The binder covers a surface made of one helix of its target, a TACK group transcription elongation factor, and the loops beside it. Aromatic and aliphatic side chains lie among acidic ones along the helix, while the loops supply prolines, lysines and exposed backbone. The binder, a miniprotein of 79 residues, meets this surface mainly with its second and third helices.

Target sequence: MCIVGRRRRKKIVKVYKPKIPKIFTCPVCGSKSLNITINRKDGNAYVKCANCKLEWSTNVKSYEETIDIYHKLFDEYIDRLE

Starting binder: SPEVEEVIRKIEEFIKELEEIMKKFDDDEVKYFAKATIKTARKIIKKVKKKGKSNPETIQKLMDIMSRFFQAFKEFMKD

Predicted complex (target, then binder):
Amino acid sequence: MCIVGRRRRKKIVKVYKPKIPKIFTCPVCGSKSLNITINRKDGNAYVKCANCKLEWSTNVKSYEETIDIYHKLFDEYIDRLE
Amino acid sequence: SPEVEEVIRKIEEFIKELEEIMKKFDDDEVKYFAKATIKTARKIIKKVKKKGKSNPETIQKLMDIMSRFFQAFKEFMKD
């Protein structure tokens, strides 16, 4: 059995290498103060900037992560620019 | 317009830098983040072209958005 050379973390090594930020740069004020929280039970994501007090929420699909919510915020902000 | 063309060139340079980073790192999350950022960058180019003679203030805001994305990506790559 090849289990001796197999460690469960082999499949998760990729997960440990990349460091998706826990605090994001706010699109409105440019400060590194944007928190993104995902509530999997409700299927919602909540975004708040500690500096400029931006608040935003959106629906989240089961496969979406904080980086996907971050991009949704930018898409919304870009769409609102006249 | 020369201002619009300059903005587009700067965004394209940003995209090229992201593409080079994707080639250097064989990592799914780096590639995912870079691909998503490139998609947003192309959306910005499209909006800049659609507006044509857009207000310079709006064009600057789009450039600021791109700079903030690039900064976020660079911070991701630090650690």

All the structures and binding outcomes here come from computation, and none has been measured. Each variant carries one or more swaps in the binder and is compared with the parent, the best design up to that point.

Q: Is the A36N variant predicted to be the better binder?

A: No, it is predicted to be comparable, so the parent stays. In the binder's second helix, asparagine rests against target H71 just as alanine does. Its amide finds no hydrogen-bond partner on the target, which may be why it adds nothing.

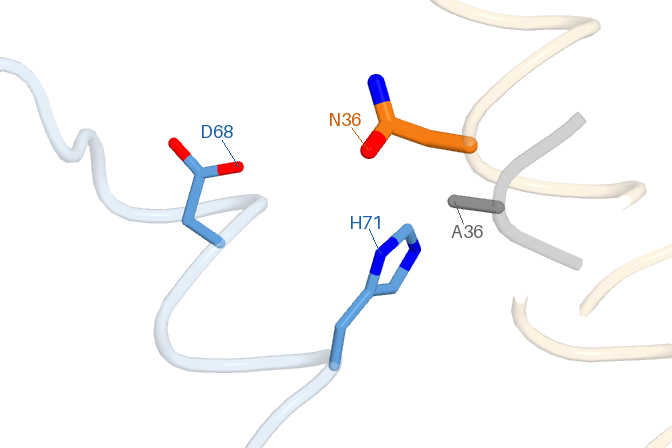
A36N near target D68 and H71, with the old side chain gray, the new one orange and target residues blue. Only one of the repeated predictions is pictured each time, with dashes for its possible hydrogen bonds; the text goes by what most predictions agree on, which may be fewer bonds.

Q: How is T40I expected to alter recognition of the target?

A: Predicted recognition improves greatly, and this variant becomes the parent. Threonine, in the second helix, only grazes target H71, D75 and I78, whereas isoleucine settles against target H71, F74 and I78. A larger, wholly nonpolar side chain probably fills space that threonine leaves open over this hydrophobic patch.

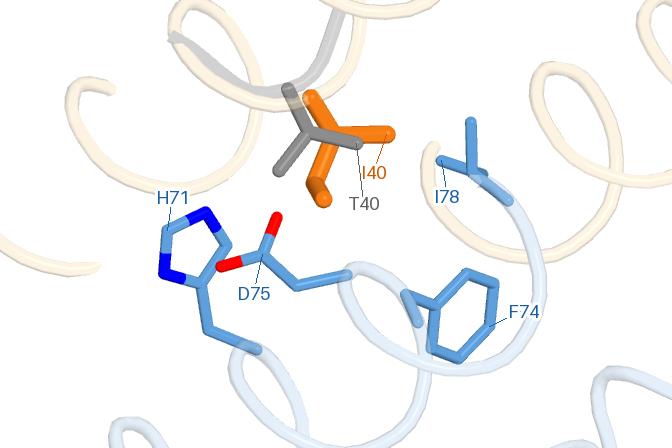
T40I with target H71, F74, D75 and I78.

Q: Can F76I be regarded as beneficial for predicted engagement of the target?

A: No, it is strongly detrimental in the model. Phenylalanine, late in the third helix, lies along the target loop P18, K19, I20 and P21. Isoleucine keeps the others but loses K19. Prolines often pair well with aromatic rings, so a broad, flat face may matter more here than hydrophobicity alone.

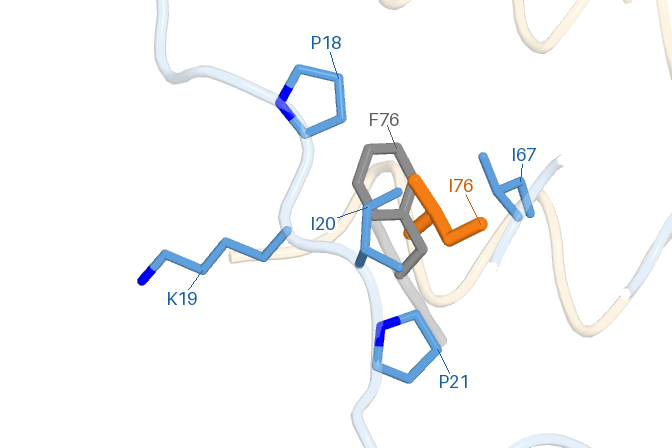
F76I with target P18, K19, I20, P21 and I67.

Q: Do F25Q and L62V leave predicted binding better or worse than the parent's?

A: Far worse. Glutamine gives up the contact that F25, in a binder loop, makes with target Y16. In the third helix, valine hardly reaches target L81, which leucine touches. Both swaps withdraw nonpolar surface, and either could be responsible.

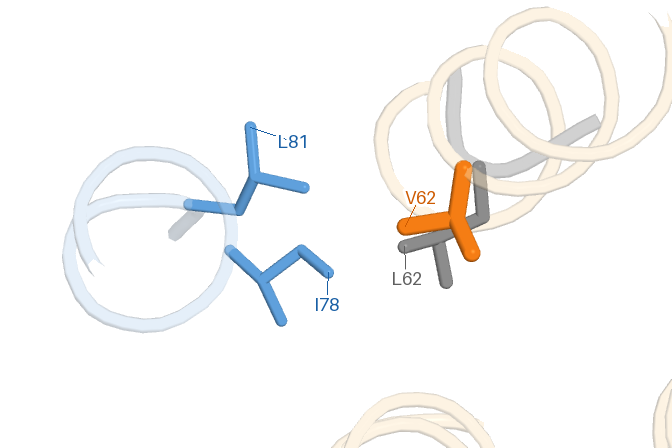
L62V with target I78 and L81.

Q: Are F69N and E75I tolerated without loss of predicted affinity?

A: No, much of it is lost. F69, in the third helix, sits against target Y70, H71 and F74. Asparagine instead hydrogen-bonds to target Y70 and the backbone of target T25, and the binder shifts position. Isoleucine also removes the salt bridge from binder E75 to target K32. The new hydrogen bonds apparently cannot repay the combined losses.

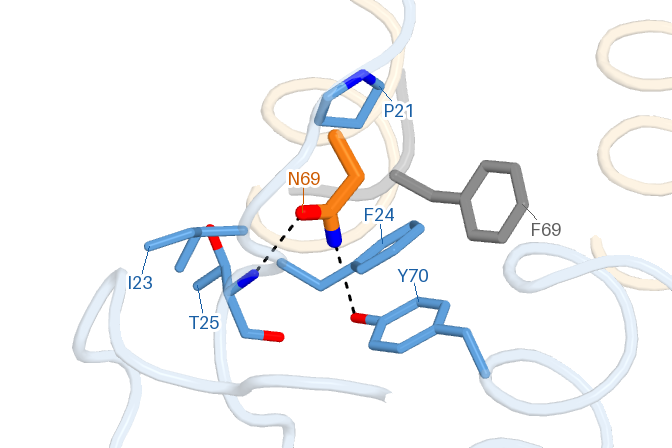
F69N with target F24, T25 and Y70, the old binder overlaid on the new pose.

Q: Is the variant with F69S and F76E predicted to be the better binder?

A: No, it is predicted to be far worse. Serine hydrogen-bonds to target T25 and Y70 but cannot cover the aromatic patch, and glutamate only brushes target P21 where phenylalanine spans the loop. The binder shifts again, plausibly because both rings help to seat it.

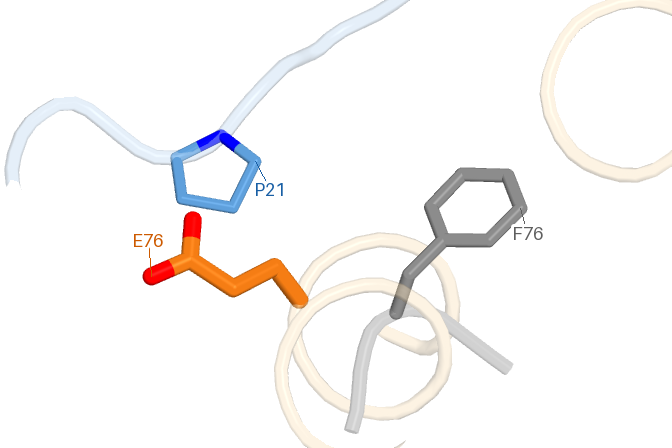
F76E with target P21, the old binder overlaid on the new pose.

Q: How are I40V and I65A expected to alter recognition?

A: Predicted recognition worsens sharply. In the parent, both isoleucines reach target I78, from the second and third helices. Valine keeps target H71 and F74, and alanine keeps target F74 and Y77, but neither extends to I78. Together the shorter side chains probably leave the hydrophobic center underfilled.

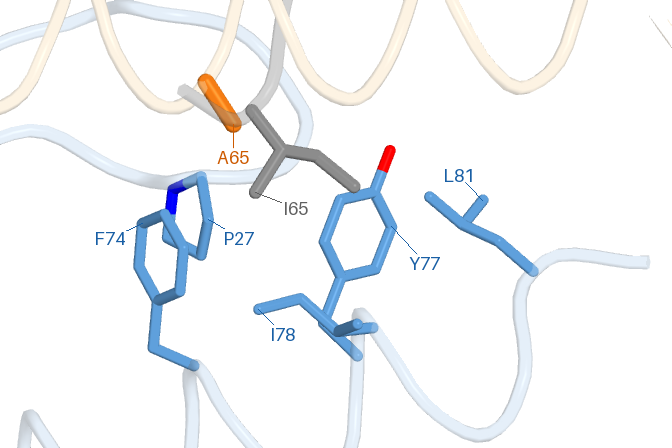
I65A with target F74, Y77, I78 and L81.

Q: Can L62Q and R68F be regarded as beneficial for predicted engagement?

A: No, together they are highly detrimental, and the model cannot place this binder reliably. In the parent, L62 touches target L81, while binder R68 lies across target T25, P27 and G30 and hydrogen-bonds to the backbone of target P27 and V28. Phenylalanine's side chain cannot make such bonds and glutamine is polar, but without a trustworthy structure the cause stays uncertain.

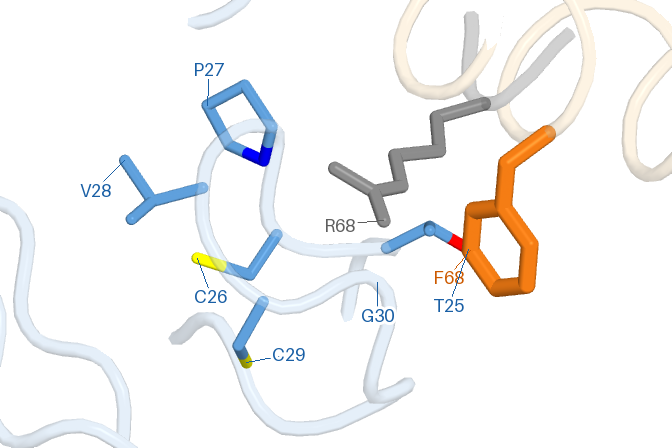
R68F beside the target loop from T25 to G30, the variant overlaid on the earlier design's pose.

Q: Do E29W and A36H leave predicted binding better or worse?

A: Much worse. In the second helix, tryptophan keeps glutamate's contact with target I20 and adds target P18, while histidine sits closer against target H71 than alanine. Yet binder V30, Y32 and K39 lose their contacts with target P18, D68 and H71, respectively. The added bulk may be displacing its neighbors.

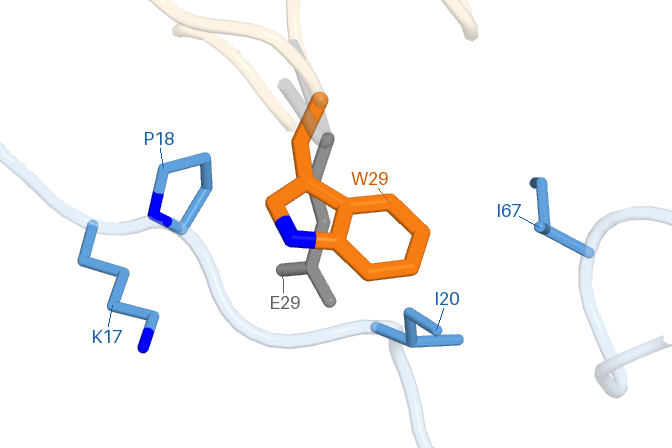
E29W with target K17, P18, I20 and I67.

Q: Is F33M tolerated without loss of predicted affinity?

A: No, the predicted loss is large. Methionine touches target I67 from the second helix, as phenylalanine does, though binder Y32 no longer rests on target D68, nor binder F76 on target P21. The contacts explain little of so large a drop; perhaps the rigid ring braces the side chains around it.

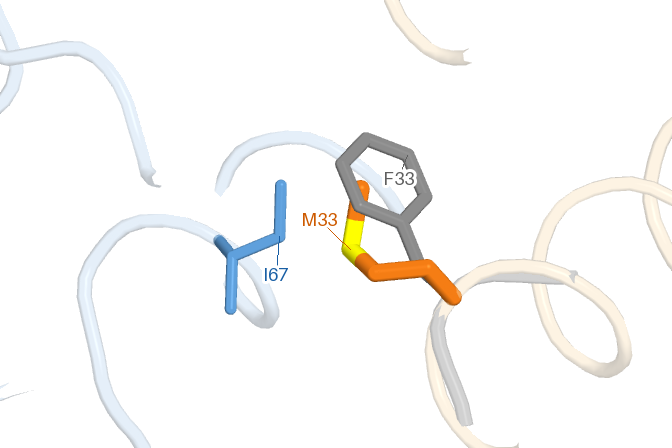
F33M with target I67, the old binder overlaid on the new pose.

Q: Is the variant with L62R and F69L predicted to be the better binder?

A: No, it is predicted to be much worse. Arginine still reaches target L81 but brings a charge to a nonpolar spot. Leucine keeps target Y70 and F74 while losing H71, and binder I40 slips off target F74 and I78. The hydrophobic center seems to loosen, though neither swap can be singled out.

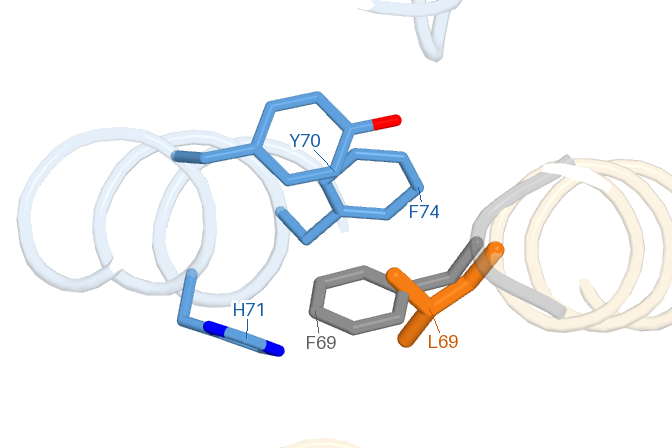
F69L with target Y70, H71 and F74.

Q: How are Y32R and T58L expected to alter recognition?

A: Predicted recognition improves, and both swaps pass into the new parent. Tyrosine, in the second helix, touches target I67 and hydrogen-bonds to target D68. Arginine forms a salt bridge with that aspartate, lies against target E65 and bonds to the backbone of target Y63. In the third helix, leucine trades threonine's hydrogen bond to the backbone of target E82 for contact with target L81. Each suits its surroundings, one acidic and one nonpolar, so either may supply the gain.

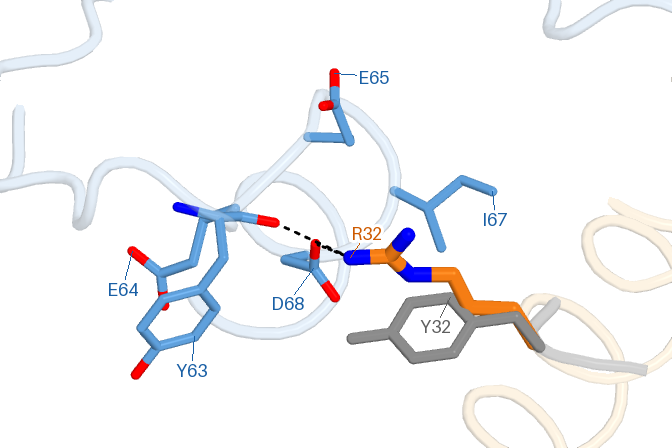
Y32R with target Y63, E65, I67 and D68.

Q: Can K47E and N55P be regarded as beneficial for predicted engagement?

A: No, they are very detrimental in the model. Lysine, in the second helix, hydrogen-bonds to the backbone of target I78, D79 and L81, where the target helix ends. Glutamate loses these bonds and puts a negative charge near target D79, which likely repels it. Binder loop position 55 has no lasting target contact in either form, though proline could alter the loop's shape.

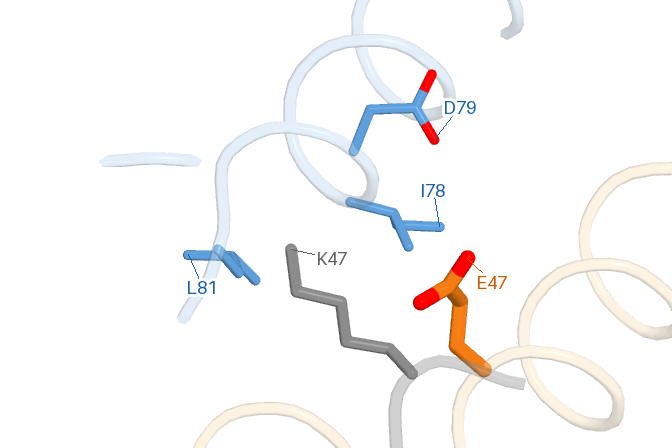
K47E with target I78, D79 and L81.

Q: Do F25I and I40G leave predicted binding better or worse?

A: Far worse. Isoleucine at binder position 25 fails to hold target Y16. Glycine at 40 loses target F74 and barely meets H71 and I78, and it may also weaken the binder's helix. The result fits the earlier gain from filling position 40, though both swaps may contribute.

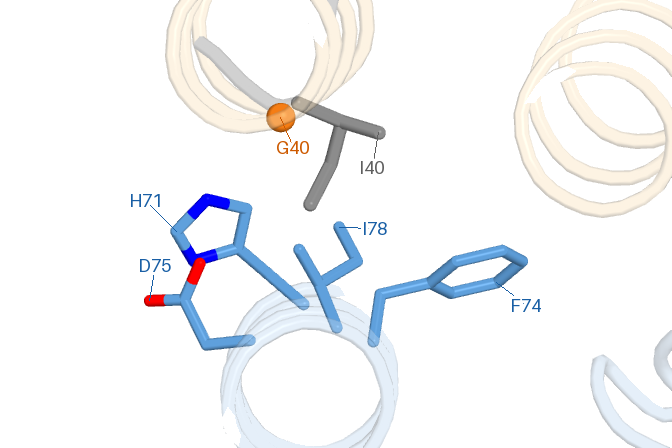
I40G with target H71, F74, D75 and I78.

Q: Is A72L tolerated without loss of predicted affinity?

A: No, predicted affinity falls steeply. Alanine, in the third helix, sits against target Y70, and leucine reaches target P21 and I67 as well. However, binder E29, R32 and K39 lose their links to target I20, Y63 and H71, respectively. The space probably fits only a small side chain, so leucine disturbs the fit elsewhere.

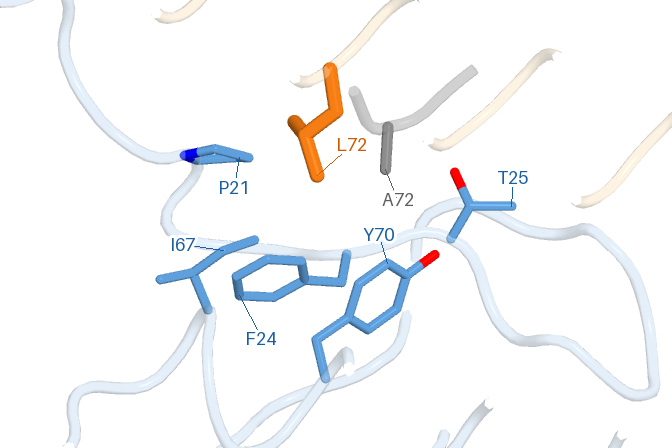
A72L with target P21, I67 and Y70.

Q: Is the I65R variant predicted to be the better binder?

A: No, it is predicted to be far worse. Isoleucine nestles among target F74, Y77, I78 and L81. Arginine keeps F74 and Y77 but turns to hydrogen-bond with the backbone of target P27 and V28, leaving I78 and L81. Those bonds seem a poor exchange for covering the hydrophobic patch.

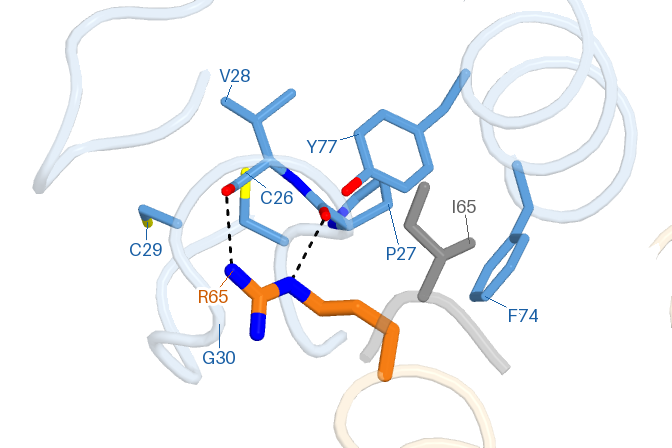
I65R with target P27, V28, G30, F74 and Y77.

Q: How are E17M and D79S expected to alter recognition?

A: Predicted recognition improves, and the variant becomes the parent. At the binder's last position, aspartate touches target P18, whereas serine hydrogen-bonds to the backbone of target K19. Position 17, in the binder's first helix, has no persistent target contact before or after. The new bond is the visible explanation, but an indirect effect of methionine cannot be excluded.

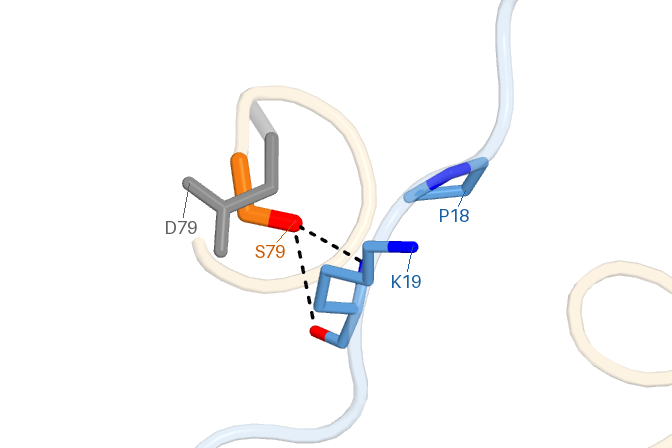
D79S with target P18 and K19.

Q: Can A36K be regarded as beneficial for predicted engagement?

A: No, it looks inconsequential, and the parent keeps alanine. Lysine retains target H71, adds target I67 and forms a salt bridge with target D68. Meanwhile binder R32 lets go of target Y63 and E65, so gains and losses may cancel along this acidic edge.

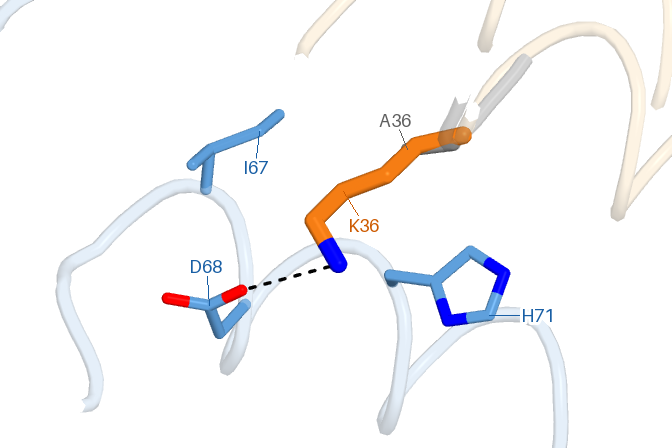
A36K with target I67, D68 and H71.

Q: Do R68I and F69L leave predicted binding better or worse?

A: Worse. Isoleucine still lies across target T25, P27 and G30 but lacks arginine's hydrogen bonds to that loop's backbone. Leucine holds only target F74, giving up Y70 and H71. Either loss could account for the decline.

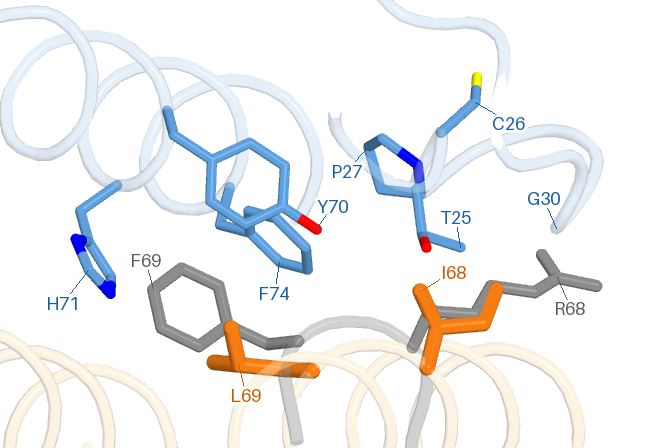
R68I and F69L with target T25, P27, G30, Y70, H71 and F74.

The best design overall carries E17M, Y32R, T40I, T58L and D79S. It is predicted to bind far better than the starting binder, and its interface is modelled with confidence.

Final binder: SPEVEEVIRKIEEFIKMLEEIMKKFDDDEVKRFAKATIKIARKIIKKVKKKGKSNPELIQKLMDIMSRFFQAFKEFMKS

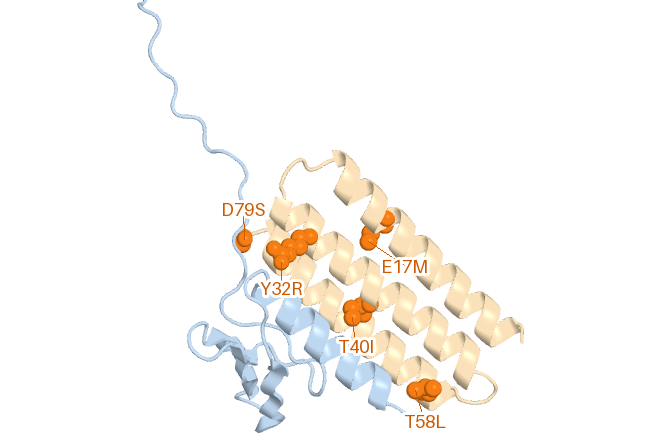
The final complex, with the target pale blue, the binder pale orange and side chains that differ from the start as orange spheres.

The predictions favor a well-filled nonpolar center over target Y70, H71, F74, Y77, I78 and L81. The clearest evidence is for isoleucine at binder positions 40 and 65. Phenylalanine at 69 and leucines at 58 and 62 complete the cover, though their support comes only from paired swaps. Binder positions 33 and 76 favor phenylalanine, facing target I67 and the loop from P18 to P21, and position 72 favors alanine over the bulkier leucine. Position 36 accepts asparagine or lysine without gain.

Around the rim, the favored designs match charges and bond to exposed backbone, again on the evidence of paired swaps. Binder R32 meets target D68, binder K47 caps the end of the target helix, and binder E75 meets target K32. Binder R68 bonds to the backbone of target P27 and V28, and binder S79 to that of target K19.

The predictions argue against shrinking the central side chains or making them polar, replacing the interface phenylalanines, crowding position 72, and placing an acid near target D79. An added contact is of doubtful value when it costs a neighboring residue its hold.